# Mutating a minibinder against a Planctomycetia BPL/LPL domain protein

The target was a BPL/LPL catalytic domain-containing protein from Planctomycetia: MDRSNGLEIDTILLIEDEPTTGAWNMAVDDALLETPLTPGTAVLRLYRWSPACLSLGYFQSVQQRLSHLDSRELECVRRTSGGGAILHDQELTYSFIFSSDGLNATQIHALYDVFHDSLIRVLREMGIQATKCQNPTVIPAKEKPFLCFLRRSAGDVLLDDYKIVGSAQRRSREQVLQHGSILLQQSQWASELPGIFELSQVDLTSLQWVGNWLDLLNQEFHCKLSSYSLSHGQLKSAHKTESKKFLNPDWTNKR

The starting design was a 64-residue minibinder: FSLTVDYDLLDEEQRDDFQDAIDFFKENGLDSSGGIQQLYDFIADFKEKVREKNGIDVEVIVDF

Predicted complex (target, then binder):
């Protein structure tokens, strides 16, 4: 019925990146968030991670990773968004940067459902019966699992009671970064987390399904896609942020 | 909203950590899914850390 999130854009600038390091992935998203958008546009970046990387939520203690033995040797970054730790390996990651100018808090929050509902729909079109988490059990902070994908929030995407998509937002000035992970298959470094393949026997790692998902997003926003690459200024900003923040132990270990 | 604690009961590192949390929640708001829960999770963790290091139970006041 009402699909109005209040976001009025005519173009999504699409970036499809090759897999790269966690520090670079975070630095690119930060550079995109910190660059003023052209009016009428939003940016959608689709990417993967190589090598596998552990990301810590903004408030997580770096010492908490010691409890997760299988990932202890992986590269680690600290995200600018909250939440639990994510093992980035066998996933597709999206980041969506949009202007919050003229949007209220409810409209900004509705972007979670726009992306999660479109993912549920494209998955169902492939026979994968994903659902949206409703009324999750509230768990005390010290009892919450270390890994984000063992946690539950309203709106998370589930398959057979396992979380397969989760997203978070970070704001800066009048722009918002929403990013999320879609678990395509299980990672050897987090074997407690099945992906879509283990749960459905459908292998989505070829990414041939993504075009259909993008069509649903274009329908939701009444917009078009335009291929985009980072500007020279954005690349310079990403290199600086990578060096000063995401490769810097002072940032990663600040908690 | 406002988030307060008696800074005289905290060391410099704890004050910095508390102020960083205030800045984070003011910039990002509490309206995201789980935002208020994340705030209360921070408070619980912060109070436990102060109890472990300083031996006291500090009061943290949230005012909406």

The site combined aromatic loop residues with several positive charges. The binder's first helix laid Ala21, Phe24 and Phe25 against target Phe59, which its second helix also reached. Acidic residues on both helices paired with target lysines and arginines.

All structures and binding effects here were computed, and experiments might show otherwise. Each design was compared with the baseline, the best design so far. Mutated positions are always the binder's, and their contact partners the target's.

## 1. D31E/S32F/D41P

In the binder's loop, Asp31 rested on Ala105 and Ser32 grazed His109. In the second helix, Asp41 touched Ala141 and paired with Lys144. Predicted affinity fell sharply, and no reliable pose emerged. Proline may have disrupted the helix, though it was not tested alone.

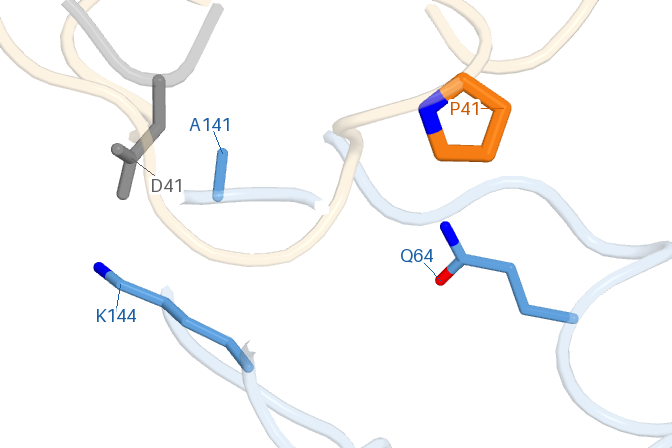
D41P overlaid on the earlier pose near target Ala141 and Lys144, with the old side chain gray, the new orange and target residues blue. Dashes in these pictures mark polar contacts in a single prediction; the text counts only contacts that most of the models share.

## 2. I22V/S33D

Ile22 had no lasting target contact, while Ser33 leaned on His109. Affinity was expected to stay about level, and the baseline stood. Asp33 let go of His109, but binder Ser32 settled against it, perhaps compensating.

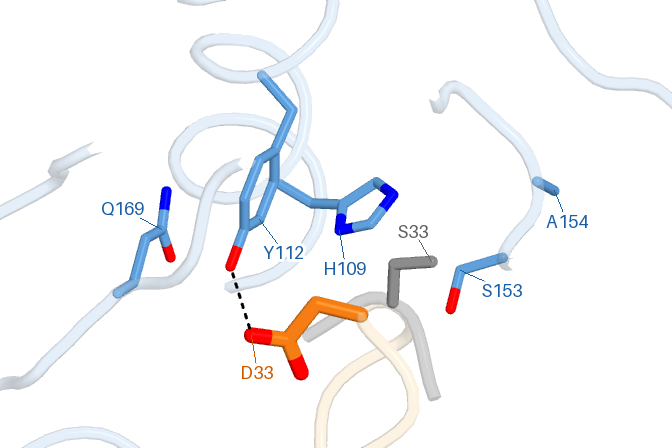
S33D near target His109 and Tyr112.

## 3. G34Q/Q37E

In the second helix, Gly34 lacked a steady partner and Gln37 only brushed Val138 and Lys144. The pair was expected to enhance affinity, and this design became the baseline. Gln34 lay against Tyr112 and hydrogen-bonded to it, while Glu37 formed a salt bridge with Lys144. Either the added reach or the complementary charge could explain the gain.

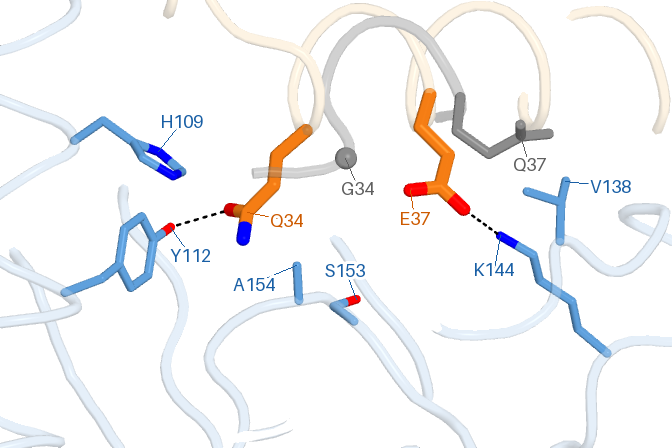
G34Q/Q37E near target Tyr112 and Lys144.

## 4. S32N/G35M/K47I

Ser32 skimmed His109, and neither Gly35 nor Lys47, both in the second helix, held a target contact. A large enhancement of affinity was predicted, so all three mutations joined the baseline. Asn32 now packed against His109, whereas Met35 and Ile47 found no steady partner. Replacing flexible glycine may also have stabilized the helix, but the contributions could not be separated.

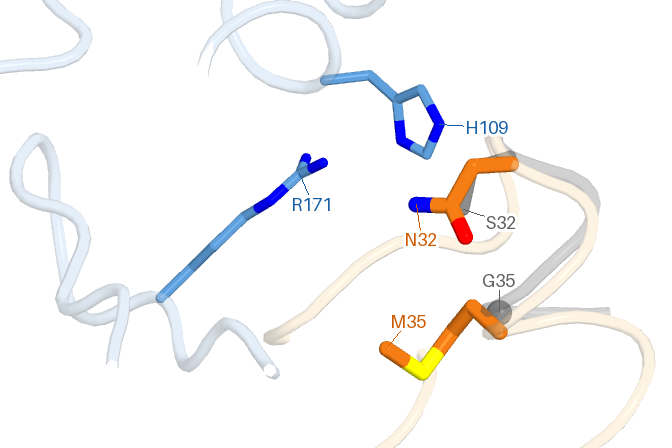
S32N/G35M near target His109 and Arg171.

## 5. E27Y/N28E/D31W

Glu27 paired with Arg170, Asn28 hydrogen-bonded to Arg171, and Asp31 touched Ala105 while pairing with Arg171. These mutations were expected to reduce affinity greatly. Tyr27 bonded to Ser172, Glu28 took over the Arg170 salt bridge, and Trp31 covered Ile108, Gln169 and Arg171. The added packing apparently could not replace the salt bridge and one hydrogen bond lost at Arg171.

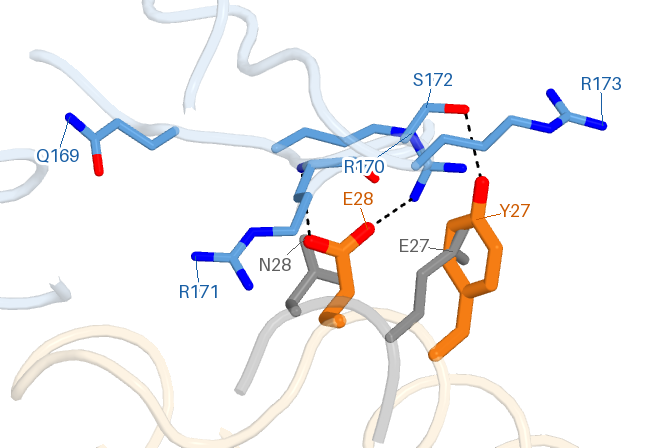
E27Y/N28E near target Arg170, Arg171 and Ser172.

## 6. Q38Y/F42M

Gln38 sat against Gly82, and Phe42 against Phe59. Modelled affinity dropped steeply, and the binder could not be placed with confidence. Tyrosine may have crowded the target loop, or methionine may have substituted poorly for an aromatic ring.

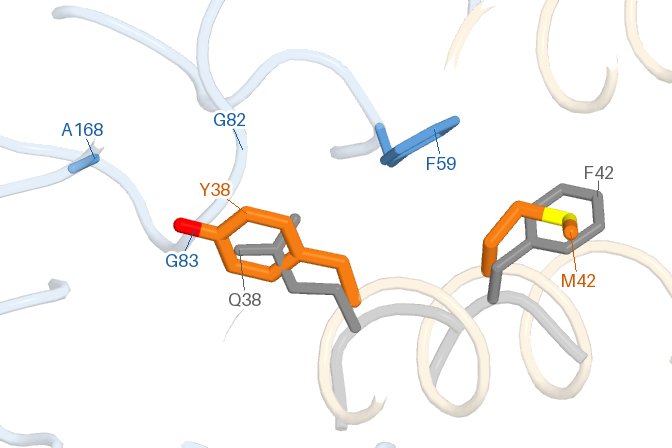
Q38Y/F42M near target Phe59 and Gly82.

## 7. F25L/D45L

Phe25 pressed on Phe59, while Asp45 scarcely reached Ala141 and Lys142. The changes were expected to reduce affinity. Leu45 packed against both of those neighbours, but Leu25 lost Phe59 and binder Asn32 lost His109. These losses probably outweighed the new contact.

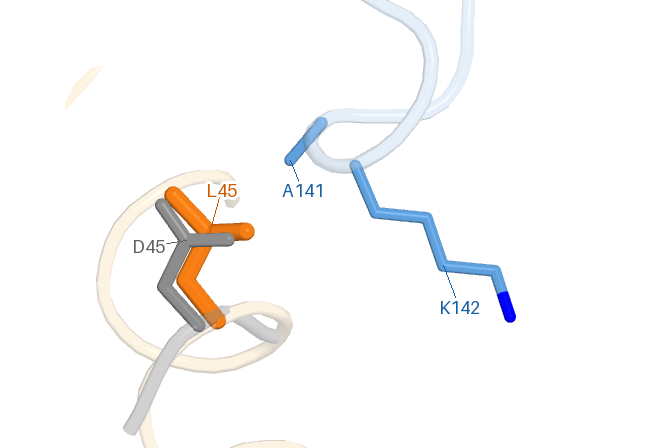
D45L near target Ala141 and Lys142.

## 8. F25A/E27R

Phe25 and Glu27 tied the first helix to Phe59 and Arg170, respectively. Predicted affinity was far lower. Both contacts vanished, the binder shifted, and its loop lost its hold on Ala105, His109 and Arg171. Removing a ring and placing positive charge near arginines plausibly both hurt, despite new hydrogen bonds elsewhere.

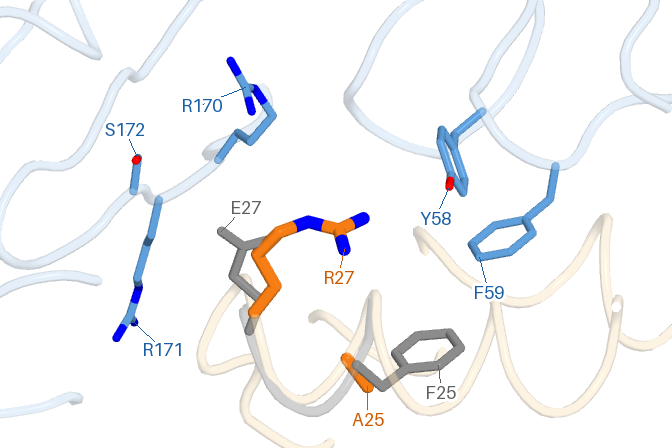
F25A/E27R near target Phe59, Arg170 and Arg171.

## 9. A21M/Q38L

Ala21 touched Phe59, and Gln38 touched Gly82. No clear change in affinity was predicted, so neither mutation was kept. Met21 retained Phe59, and Leu38 reached both Phe59 and Gly82. Flexible hydrophobic side chains seemed tolerated here without adding much.

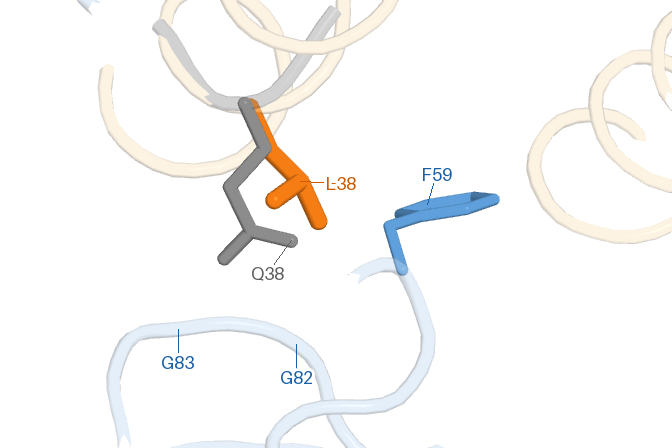
Q38L near target Phe59 and Gly82.

## 10. A21D/D41H/F42P

Ala21 and Phe42 both met Phe59, while Asp41 engaged Ala141 and Lys144. This combination was expected to reduce affinity severely, and it yielded no trustworthy pose. Possible causes included a charge beside the aromatic patch, a lost salt bridge and a proline within the helix.

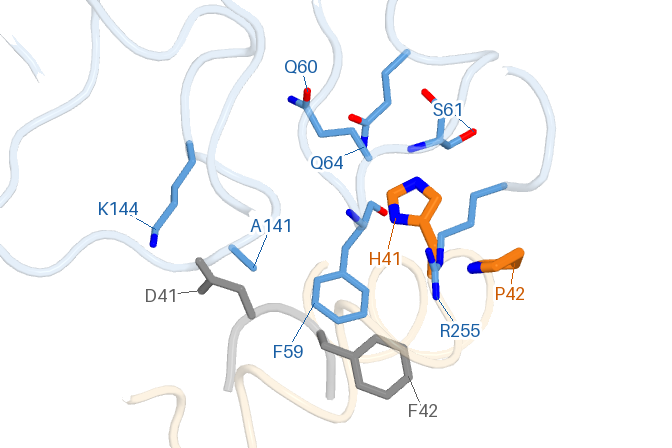
D41H/F42P overlaid on the earlier pose near target Phe59 and Lys144.

## 11. D20E/D31S

Asp20 hydrogen-bonded to Tyr58 and paired with Lys254 and Arg255, while Asp31 engaged Ala105 and Arg171. Computed affinity fell substantially. Glu20 preserved the old contacts, but Ser31 kept only Ala105, and the backbone of binder Asn28 lost its bond to Arg171. That suggested a weakened grip on Arg171, although the longer Glu20 could also have mattered.

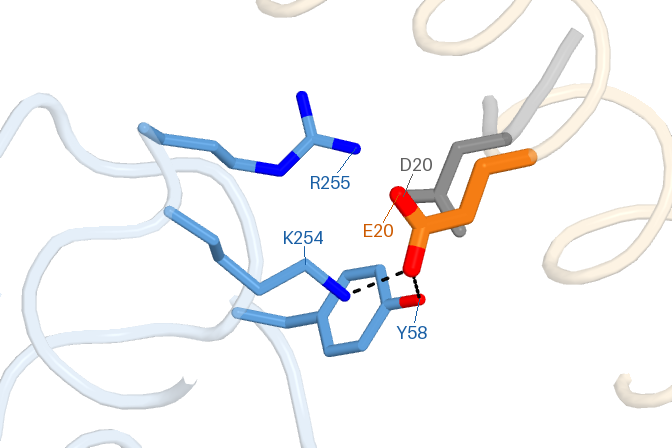
D20E near target Tyr58, Lys254 and Arg255.

## 12. Q34L/A44F/K49L

Gln34 hydrogen-bonded to Tyr112, while Ala44 and Lys49 lightly brushed Ala141 and Ser61, respectively. A large reduction in affinity was expected. Leu34 lay against His109 and Tyr112, Phe44 met Ala141 and Lys142, and Leu49 had no stable partner. Leucine's side chain cannot hydrogen-bond, which may account for part of the loss.

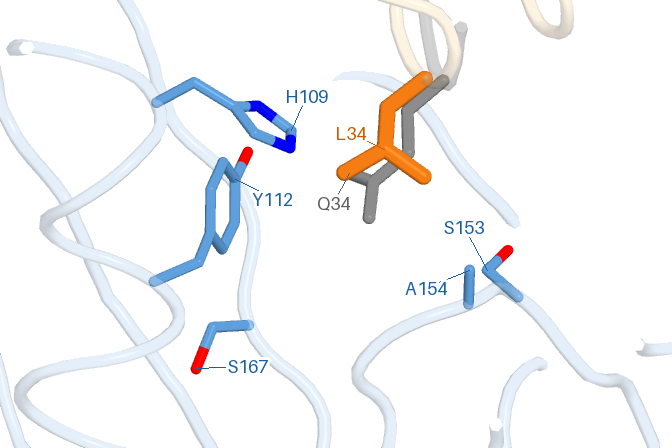
Q34L near target His109 and Tyr112.

## 13. D17E/E37Y/F42Y

Asp17 paired with Arg255 and Glu37 with Lys144, while Phe42 rested on Phe59. Together, the mutations were expected to reduce affinity sharply. Glu17 and Tyr42 kept their partners, but neutral Tyr37 lost Lys144. The missing salt bridge was the most visible candidate cause, though it was not isolated.

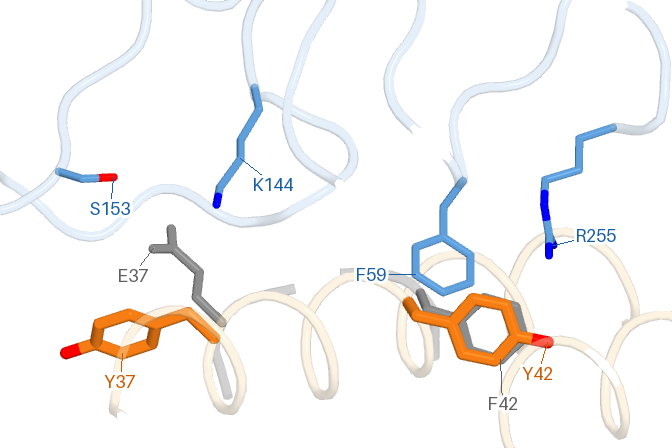
E37Y/F42Y near target Phe59 and Lys144.

## 14. Q38N/D41E

Gln38 contacted Gly82, and Asp41 held Ala141 and Lys144. Predicted affinity was essentially unchanged, leaving the baseline in place. Asn38 added packing with Phe59 and a hydrogen bond to the Gly83 backbone, while Glu41 switched to Arg151. One salt bridge may have stood in for another.

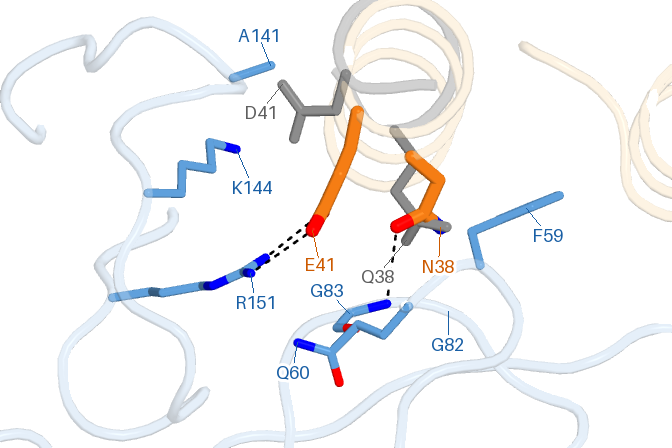
Q38N/D41E near target Gly83, Lys144 and Arg151.

## 15. D20Q/N32D

Asp20 engaged Tyr58, Lys254 and Arg255, and Asn32 lay against His109. The prediction was for reduced affinity. Asp32 hydrogen-bonded to His109, but Gln20 merely grazed Tyr58 and Lys254. Removing the charge that had supported both salt bridges was the likely cost.

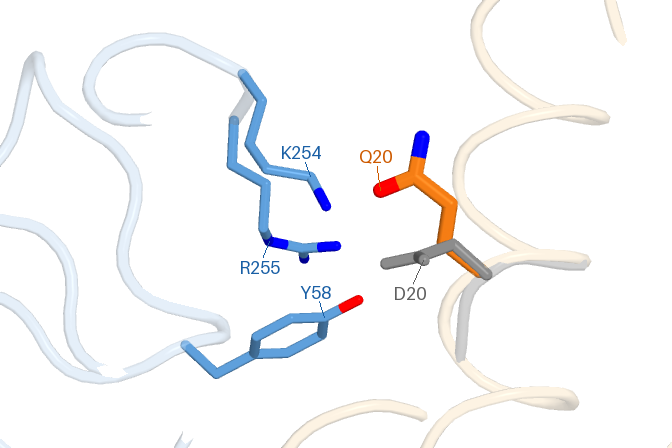
D20Q near target Tyr58, Lys254 and Arg255.

## 16. D20G/E27N

Asp20 supplied negative charge to Lys254 and Arg255, as Glu27 did to Arg170. Replacing both was expected to reduce affinity greatly. Gly20 bonded to Tyr58 through its backbone, and Asn27 bonded to the Arg171 backbone. Binder Asp45 picked up Arg255, but this apparently could not offset the lost salt bridges.

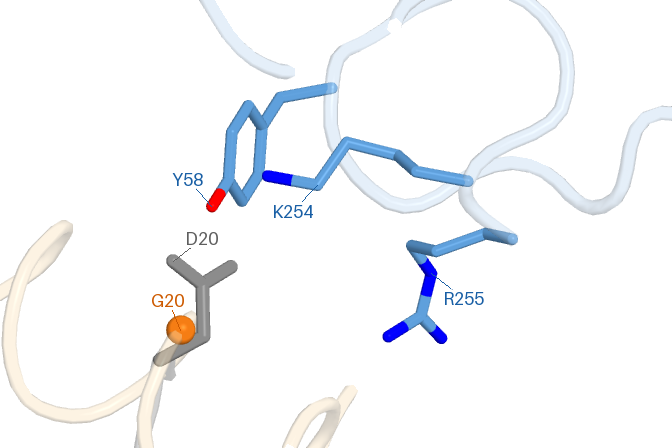
D20G near target Tyr58, Lys254 and Arg255.

## 17. D20E/D31Y/F42H

Asp20 met Tyr58, Lys254 and Arg255, Asp31 met Ala105 and Arg171, and Phe42 met Phe59. Modelled affinity ended far below the baseline's. Glu20 kept its salt bridges and His42 its packing, while Tyr31 traded the Arg171 salt bridge for a hydrogen bond and packing. Binder Asp17 lost Arg255, and binder Asn28 lost one bond to Arg171. As in design 11, the effects of lengthening residue 20 and neutralizing residue 31 were entangled.

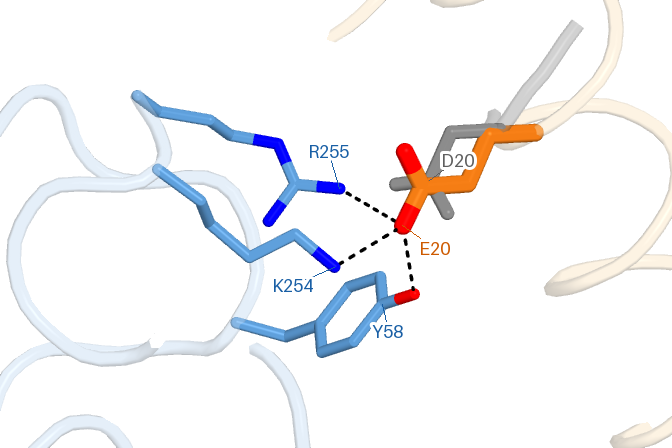
D20E beside target Tyr58, Lys254 and Arg255.

## 18. F24W/A44D/V60I

Phe24 nestled among Tyr58, Phe59 and Arg170, Ala44 skimmed Ala141, and Val60 had no steady partner. Affinity was expected to remain similar, and the mutations were not adopted. Trp24 kept both aromatic partners, touched Ser81 and bonded to the Thr80 backbone, while Asp44 and Ile60 added no contacts. Binder Gln34 swapped its Tyr112 bond for one to the Ala154 backbone, so gains and losses may have balanced.

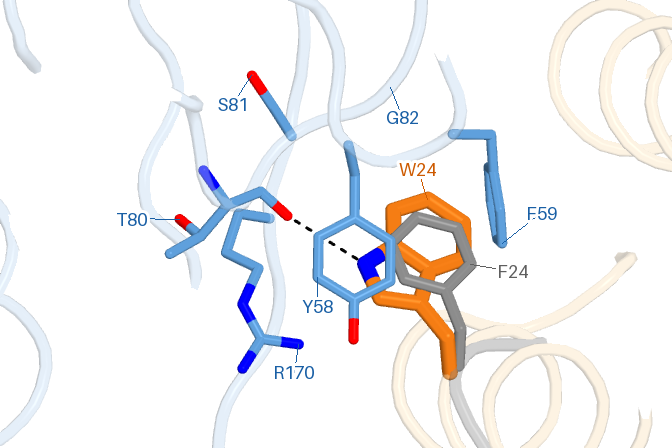
F24W near target Tyr58, Phe59, Thr80 and Ser81.

## What the predictions favored

The best overall was design 4, carrying S32N/G34Q/G35M/Q37E/K47I, with predicted affinity far above the start: FSLTVDYDLLDEEQRDDFQDAIDFFKENGLDNSQMIEQLYDFIADFIEKVREKNGIDVEVIVDF

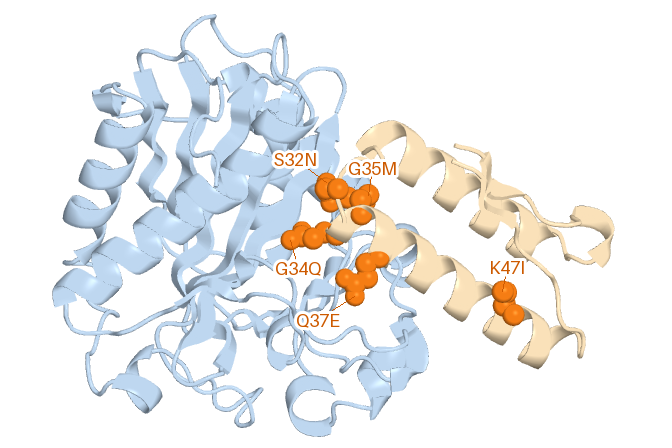
The final complex, with the target pale blue, the binder pale orange and side chains differing from the start as orange spheres.

The predictions favored a hydrophobic patch of binder Ala21, Phe24, Phe25 and Phe42 around target Phe59. Binder acids met the surrounding target charges: Asp17 with Arg255, Asp20 with Lys254 and Arg255, Glu27 with Arg170, Asp31 with Arg171, and Glu37 and Asp41 with Lys144. The binder amides Asn28, Asn32 and Gln34 suited target Arg171, His109 and Tyr112, respectively.

In the combinations tried, the binder tolerated Met21, Trp24, Leu38 or Asn38, and Glu41. The predictions disfavored designs that put proline in the second helix, shrank Phe25, replaced Phe42, or removed the acid at positions 20, 27, 31 or 37. Every mutation came with others, so these preferences remain inferences, but extra hydrophobic packing repeatedly failed to make up for lost polar contacts.